The site on the chemotaxis protein CheW poses a problem of mixed chemistry. Its strands and loops expose valines, isoleucines and phenylalanines, interspersed with asparagines and charged residues. A binder has to cover the nonpolar surface without stripping water from polar groups that then find no partner.

The target sequence is: MCGRSGLKMANRQIIVFFLENKRYGVEIENVNDIYEKMESVRVPNTDEFIDGIINLRGDVVTLINLKKRLKVDRVKEEENIIICEMNKDKFGLTVDGIDGIIRLEKNENETPTDSGFIKGFIEKDGKQIIIIDLKKILTKN

The starting design, a 64-residue minibinder, is: DIWTSPEFYIKAMIGLLEKIVEKKYELIRSGNKEEIMKEIDYYWRLYEKVYEKLKKKIEEEAKQ

Computed backbone of the complex, before any changes:
Amino acid sequence: MCGRSGLKMANRQIIVFFLENKRYGVEIENVNDIYEKMESVRVPNTDEFIDGIINLRGDVVTLINLKKRLKVDRVKEEENIIICEMNKDKFGLTVDGIDGIIRLEKNENETPTDSGFIKGFIEKDGKQIIIIDLKKILTKN
Amino acid sequence: DIWTSPEFYIKAMIGLLEKIVEKKYELIRSGNKEEIMKEIDYYWRLYEKVYEKLKKKIEEEAKQ
Repeated sequence: MCGRSGLKMANRQIIVFFLENKRYGVEIENVNDIYEKMESVRVPNTDEFIDGIINLRGDVVTLINLKKRLKVDRVKEEENIIICEMNKDKFGLTVDGIDGIIRLEKNENETPTDSGFIKGFIEKDGKQIIIIDLKKILTKN
Repeated sequence: DIWTSPEFYIKAMIGLLEKIVEKKYELIRSGNKEEIMKEIDYYWRLYEKVYEKLKKKIEEEAKQ
């Protein structure tokens, strides 16, 4: 009876995705949905990492190319958009693909950093996952 | 400051107008007029949504 909710207080859930050959993650509570990449309308005279805007079910959503935002080489084609919400505004993160969702216990969150867009690093099941600071991704300066 | 600011939405509206003009030139030259007209309608609808966002953001900044 007590076992079905006992782990919730210790767990974090991370959506894991690819940028090229590396795994990245964001906290699932900030993610509304995931879509296949769709054509966007370019916004002139804005930051180079803004792919543009889309109409998502009547909402205007700004698309951020995450490889460009992080200055990662762009060889592979981006195939997915992760819809995030921050301060009642919706943003889309353009990524190469979705790996899945992982759960982390508190003691597995072990290499915090406050450096650029990186929140920390997690190793799970022999794979390193780079945790992104979504707030920093979505703000200028 | 962020990519949901009045300035950003104004730039987005300019981009949409440029796309609409481009599609109108295509319409003159194209045999597939129905598809191009649907694209023009889509861009006008998106323009209206962006304009609503712009108005809302201006009102929010005026209250600060």

The binder meets CheW through an N-terminal loop and two helices. Every mutation is made in the binder, and each mutant is built on and compared with the current lead, the best design so far. All structures and effects on binding are computed, and none has been tested by experiment.

## Trp3Tyr

Trp3, in the binder's N-terminal loop, lies against target Phe49, Ile50, Thr62, Ile64 and Leu138. With Trp3Tyr, predicted binding gets worse. Tyrosine keeps only Thr62 and Leu138 of those partners, which suggests that its smaller ring cannot span this largely hydrophobic patch.

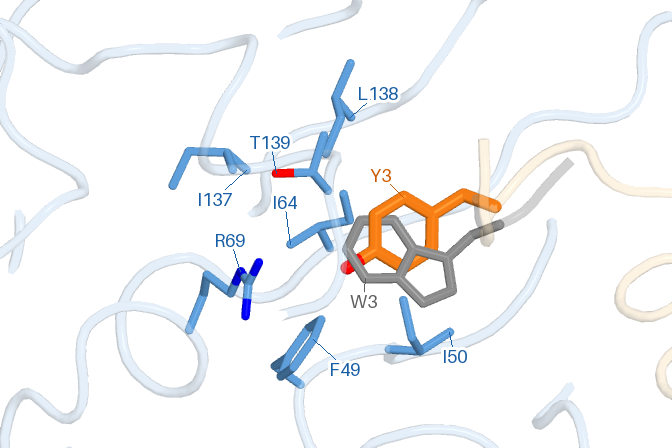
Trp3Tyr near target Phe49, Ile50, Ile64 and Leu138, with the old side chain gray, the new one orange and target residues blue. These views use one predicted model apiece and draw its polar contacts as dashes; the text counts only contacts that most of the models share.

## Phe8Leu/Lys49Pro

Phe8, on the binder's first helix, touches target Val43, Thr46, Ile50, Ile53 and Thr62, while Lys49, on its second, meets target Gly58. In the model, Phe8Leu/Lys49Pro seems to bind far less strongly than the current lead. The mutant cannot be placed reliably on CheW. Losing the aromatic ring or disrupting the helix with proline could each be responsible.

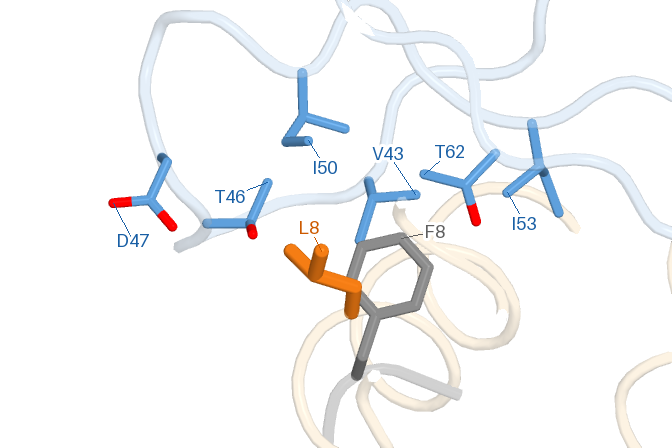
Phe8Leu, with the mutant laid onto the earlier design's pose, near target Val43, Ile50, Ile53 and Thr62.

## Thr4Ser

Thr4, in the binder's loop, rests against target Asp89. Binding under Thr4Ser is predicted to be preserved, and the lead stays unchanged. Serine only grazes Asp89, but binder Trp3 picks up target Asp89 and Phe91, perhaps compensating for the missing methyl group.

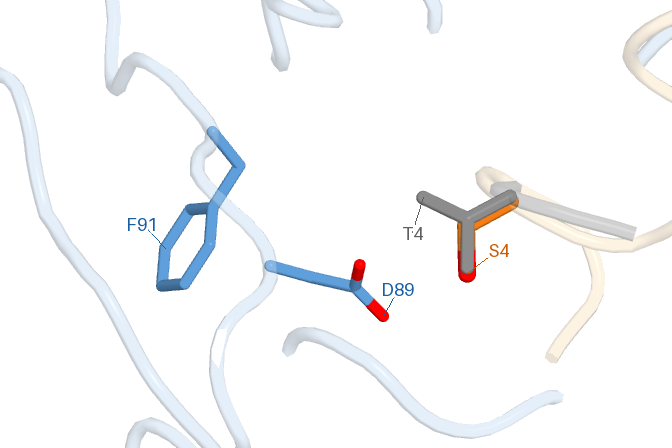
Thr4Ser beside target Asp89 and Phe91.

## Lys49Leu

Binder Lys49 lies over target Gly58, a loop residue with no side chain. As a variant of the current lead, Lys49Leu is a stronger predicted binder, and it is carried forward. Leucine retains Gly58 and also reaches target Asn55, although binder Ile14 leaves target Pro44. A compact nonpolar side chain probably covers this uncharged spot at less cost than a flexible, charged one.

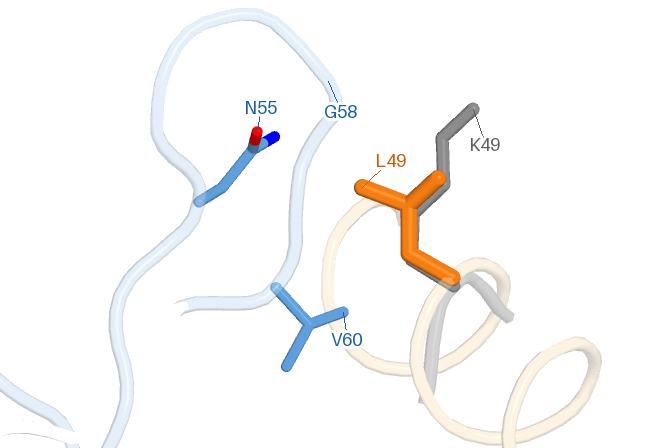
Lys49Leu beside target Asn55, Gly58 and Val60.

## Thr4Ser alongside Leu49

In the new lead, binder Thr4 hydrogen-bonds to target Asp89 and touches target Phe91. The computed effect of Thr4Ser here is reduced engagement. Serine holds no lasting contact. Binder Trp3 trades target Asp47 and Phe49 for Thr62, while binder Ile2 takes up Phe49. Threonine seems to matter more in this arrangement of the loop, so a neutral result need not transfer between backgrounds.

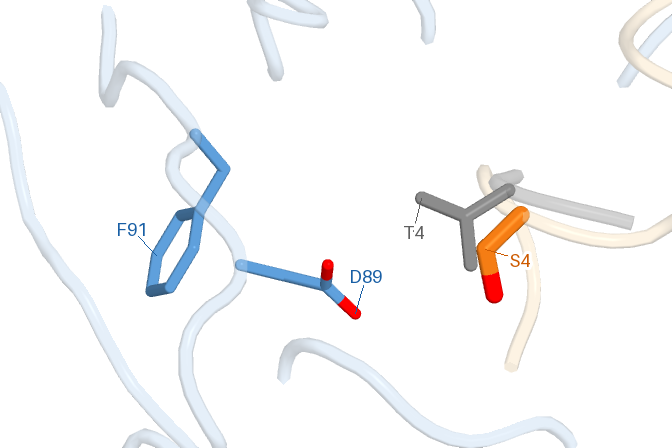
Thr4Ser in the Leu49 background, with target Asp89 and Phe91.

## Tyr9Leu

Tyr9, on the binder's first helix, only brushes target Val60 and Asp89. When it comes to Tyr9Leu, predicted binding gets worse. Leucine makes no persistent contact, and binder Trp3 again exchanges target Asp47 and Phe49 for Thr62. The tyrosine may help position the loop despite contributing little direct contact.

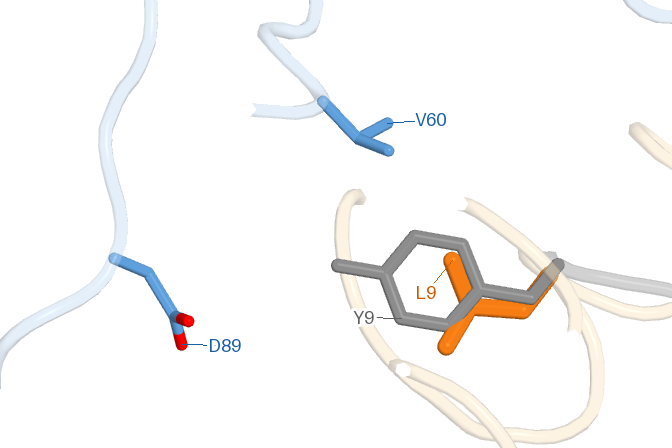
Tyr9Leu near target Val60 and Asp89.

## Asp1Ser/Ile2Glu

At the binder's tip, Asp1 has no stable partner and Ile2 leans on target Lys140. The Asp1Ser/Ile2Glu mutant is predicted to bind more strongly than the current lead, and both mutations are kept. Ser1 touches target Phe91 and hydrogen-bonds to the backbone of target Leu138. Glu2 forms a salt bridge with Lys140, though it also approaches the like-charged target Asp47. The new interactions plausibly outweigh that repulsion, but neither mutation can be credited alone.

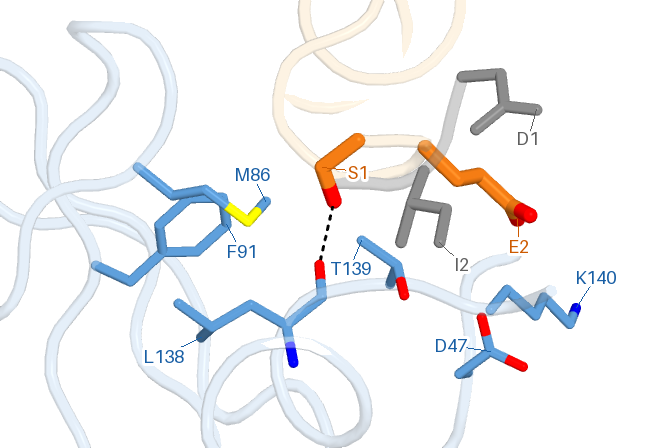
Asp1Ser/Ile2Glu, with the old binder laid onto the new pose, near target Asp47, Phe91, Leu138 and Lys140.

## Tyr43Asn

Tyr43, on the binder's second helix, covers target Val41. Modelled binding under Tyr43Asn is impaired. Asparagine scarcely reaches the valine, and a short polar amide is probably a poor substitute for a ring against this nonpolar side chain.

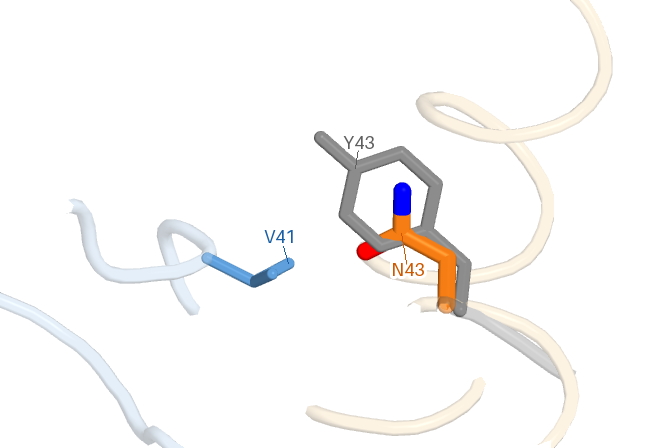
Tyr43Asn beside target Val41.

## Thr4Ala/Ile10Thr

Binder Thr4 hydrogen-bonds to target Asp89 and touches Phe91, whereas Ile10, on the binder's first helix, has no regular contact with CheW. Thr4Ala/Ile10Thr is a far weaker predicted binder than the current lead. Alanine still touches Asp89 but loses the hydrogen bond and Phe91, and binder Trp3 loses packing against target Asp47. Thr10 remains off the interface. A loosened loop, a helix destabilized by threonine, or both could explain the drop.

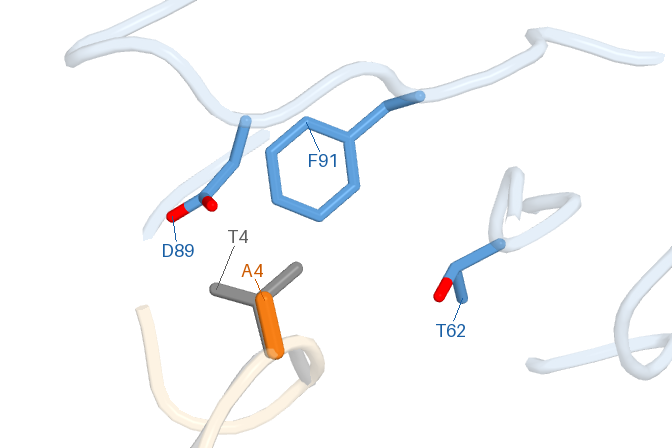
Thr4Ala near target Thr62, Asp89 and Phe91.

## Leu46Phe

Leu46, on the binder's second helix, sits on the target strand bearing Ile53, Ile54 and Asn55. The predicted effect of Leu46Phe is improved engagement, and this mutant becomes the current lead. Phenylalanine keeps those partners and extends to target Val41 and Val60, so the larger ring likely fills the space between them better. Elsewhere, binder Ile14 regains target Pro44 and binder Lys19 forms a salt bridge with target Glu39. In exchange, target Asn55 loses its backbone hydrogen bond with binder Tyr42 and its contact with binder Leu49.

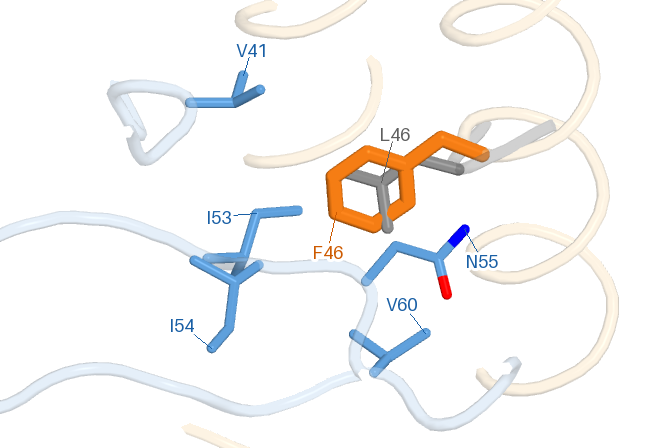
Leu46Phe among target Val41, Ile53, Ile54, Asn55 and Val60.

## Glu18Trp

Glu18, on the binder's first helix, forms a salt bridge with target Arg42. With Glu18Trp, computed binding gets worse. Tryptophan finds no lasting partner, and binder Trp3, Phe8 and Lys53 lose target Ile64, Thr46 and Asp89, respectively. The likely cost is a charge pair surrendered for bulk that covers nothing.

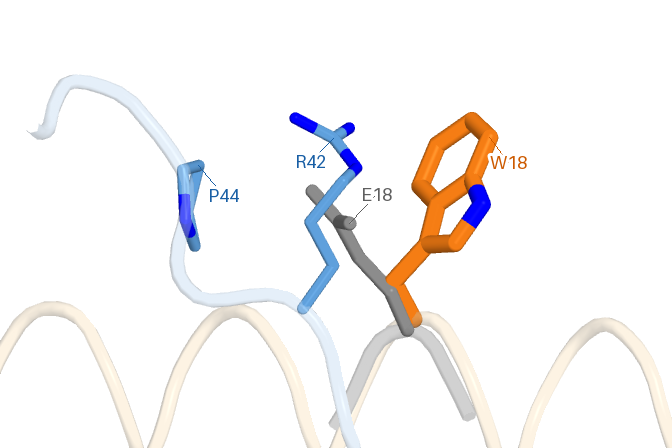
Glu18Trp near target Arg42 and Pro44.

## Val50Phe

Val50, on the binder's second helix, meets target Val60. In the model, Val50Phe seems to bind far less strongly than the current lead. The ring keeps Val60, and both it and binder Leu16 reach target Ile53. However, binder Phe46 loses Val60 and binder Lys53 loses its salt bridge to target Asp89. A second ring one turn from Phe46 may crowd an already filled space.

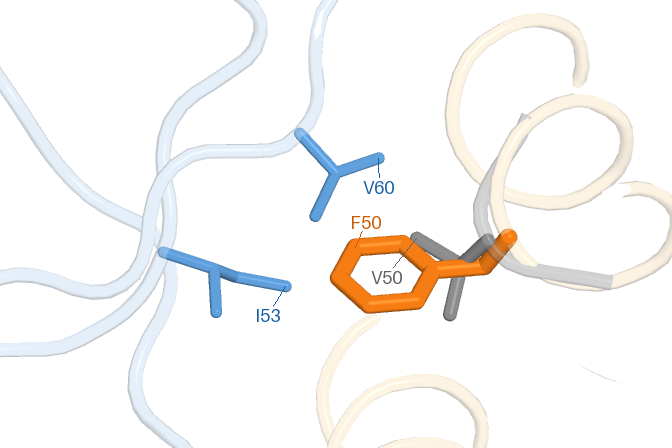
Val50Phe beside target Ile53 and Val60.

## Phe8Glu/Leu16Arg

Binder Phe8 occupies the patch around target Val43, Ile50 and Ile53, and Leu16, on the same binder helix, touches target Val41. Predicted binding under Phe8Glu/Leu16Arg is severely impaired. No dependable bound arrangement emerges. Both mutations bring charge to nonpolar surface, where shedding water is probably costly, but their shares cannot be separated.

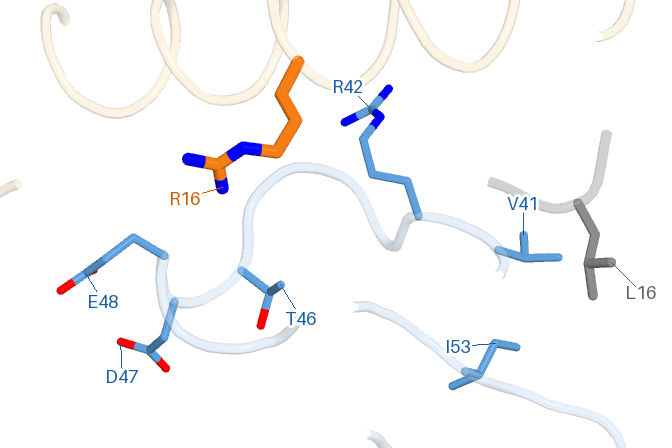
Leu16Arg, with the mutant laid onto the earlier design's pose, shown with target Val41, Arg42 and Ile53.

## Lys11Tyr

Lys11, on the binder's first helix, lies along target Asn45 and hydrogen-bonds to its backbone. As a variant of the current lead, Lys11Tyr is predicted to be about equally effective, and it is not adopted. Tyrosine also touches and hydrogen-bonds to Asn45, and adds target Pro44. One long side chain with a polar tip apparently substitutes for another.

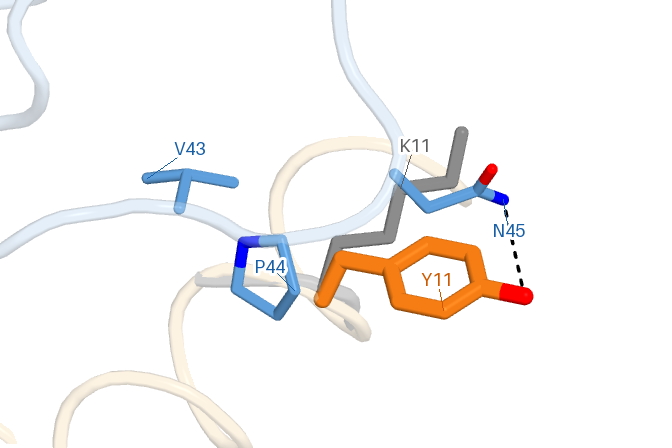
Lys11Tyr beside target Val43, Pro44 and Asn45.

## Trp3Leu/Phe46Ser

Binder Trp3 now hydrogen-bonds to target Asp47 and spreads across Phe49, Ile50, Ile64 and Leu138 through Lys140. Binder Phe46 covers the target strand between Val41 and Val60. The computed effect of Trp3Leu/Phe46Ser is greatly reduced engagement. Leu3 touches only target Ile50, Thr62 and Ile64, and Ser46 offers just a hydrogen bond to target Asn55. Binder Ser1 also loses its partners and Glu2 its salt bridge. Gains along the helices appear unable to replace the lost aromatic surface, though neither mutation is isolated here.

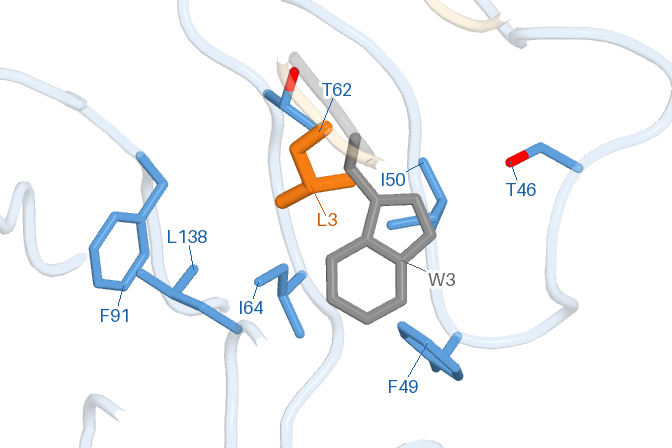
Trp3Leu near target Phe49, Ile50, Thr62, Ile64 and Leu138.

## Lys53Glu

Lys53, on the binder's second helix, touches target Val60 and pairs with target Asp89. When it comes to Lys53Glu, predicted binding stays about where it was, and the lead keeps lysine. Glutamate retains Val60 without the salt bridge, which suggests that this charge pair contributes little.

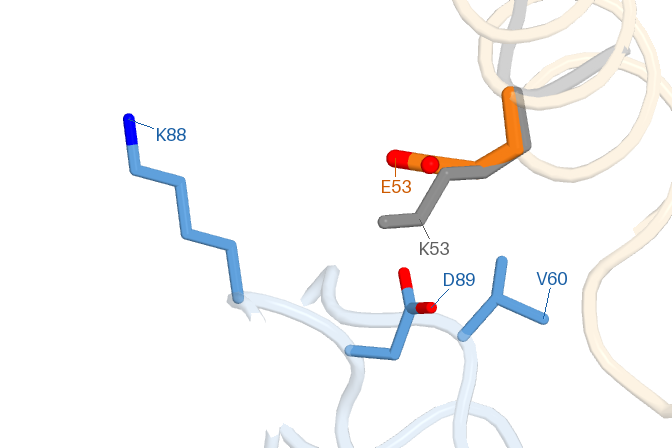
Lys53Glu near target Val60, Lys88 and Asp89.

## Glu2Val/Phe46Met

Binder Glu2 pairs with target Lys140 close to Asp47, and binder Phe46 contacts target Val41, Val60 and Ile53 through Asn55. The Glu2Val/Phe46Met mutant is expected to bind less strongly than the current lead. Valine touches Lys140 without a salt bridge, and methionine keeps all the ring's partners except Val60. Binder Lys53 switches from target Asp89 to Asp59. Either the lost charge at position 2 or the reduced coverage at 46 could account for the decline.

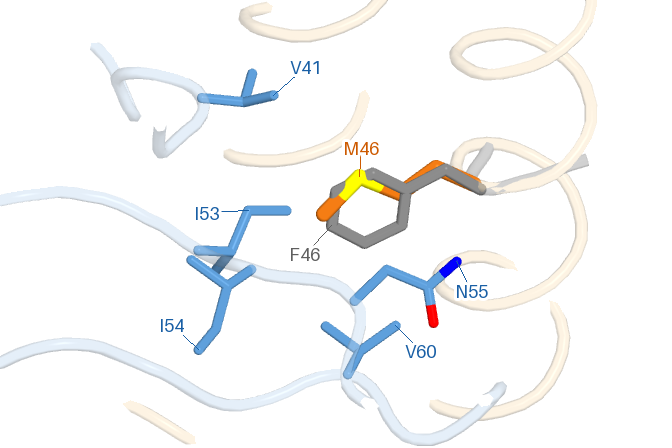
Phe46Met among target Val41, Ile53, Asn55 and Val60.

## Gly15Asp

Gly15, on the binder's first helix, skims target Val41, Arg42 and Pro44. Modelled binding under Gly15Asp is severely impaired. Aspartate contacts Val41 and forms a salt bridge with Arg42, and binder Lys11 reaches Pro44. Yet binder Ser1, Ala12 and Ile14 lose target Phe91, Val43 and Pro44, respectively. Glycine probably lets the helix nestle against this target loop, a fit worth more than the added charge pair.

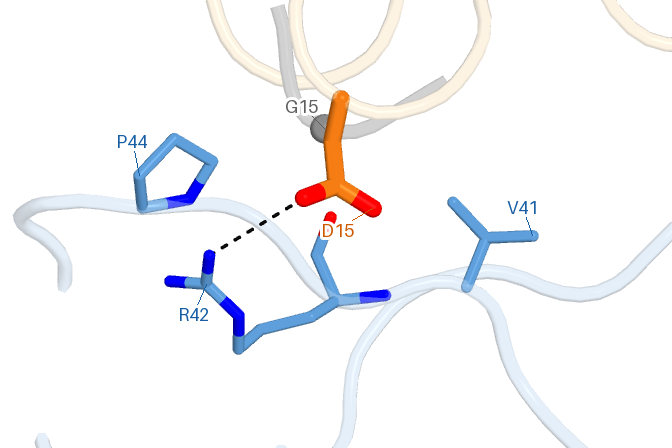
Gly15Asp beside target Val41, Arg42 and Pro44.

## Glu18Leu

Binder Glu18 pairs with target Arg42 in the current lead. Against that lead, Glu18Leu is a weaker predicted binder. Leucine makes no sustained contact, and binder Ser1, Trp3 and Lys53 lose target Phe91, Thr139 and Asp89, respectively. Since leucine and tryptophan both fall short, the missing negative charge is a likelier cause than size.

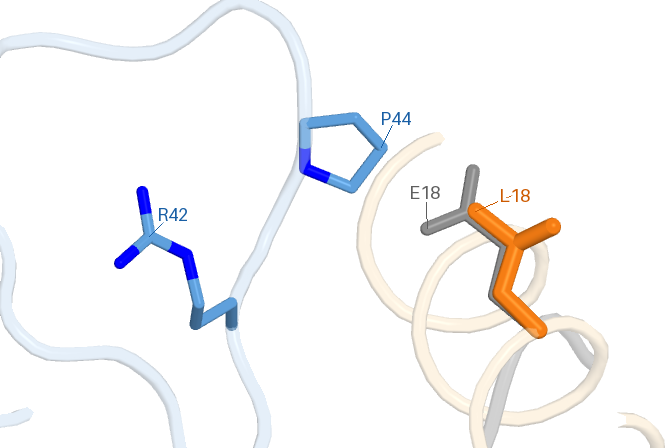
Glu18Leu near target Arg42 and Pro44.

## What the predictions favor

The best design overall is the lead established by Leu46Phe. It carries Asp1Ser/Ile2Glu/Leu46Phe/Lys49Leu and is predicted to bind far better than the starting design, with a confidently modelled interface.

Its sequence is: SEWTSPEFYIKAMIGLLEKIVEKKYELIRSGNKEEIMKEIDYYWRFYELVYEKLKKKIEEEAKQ

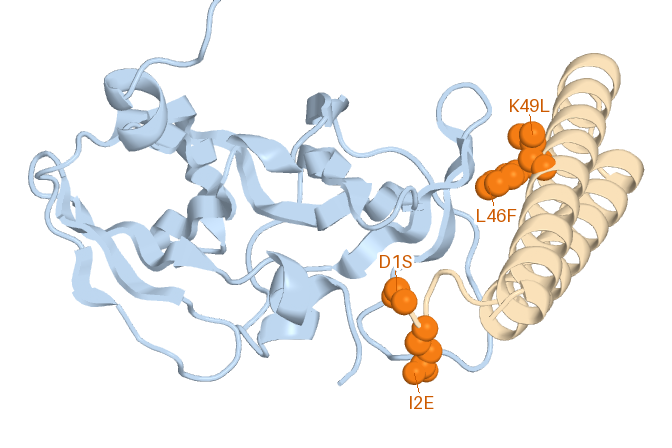
The whole final complex, with the target pale blue, the binder pale orange and the side chains that differ from the start as orange spheres.

The predictions favor an interface built around aromatic side chains at binder positions 3, 8 and 46. Tryptophan at 3 spans the target patch of Phe49, Ile50, Ile64 and Leu138, and phenylalanine at 46 reaches from target Val41 to Val60. Phenylalanine at 8 covers target Val43, Ile50 and Ile53, though its importance is inferred only from contacts and double mutants. Around these, the binder does best with tyrosine at 9 and 43, leucine at 49, a modest valine at 50 and glycine at 15.

At the edges, the models favor specific polar partners: binder Thr4 for target Asp89, binder Glu18 for target Arg42, and binder Ser1 with Glu2 for the target's Leu138 backbone and Lys140. Binder positions 11 and 53 look more permissive, accepting tyrosine and glutamate, respectively.

The predictions argue against shrinking the aromatic residues, adding bulk at 15 or 50, and making 18 nonpolar. Less directly, they also argue against charge on the hydrophobic face and proline within a helix. A new contact or salt bridge is not enough to improve predicted binding when it disturbs the fit of its neighbors.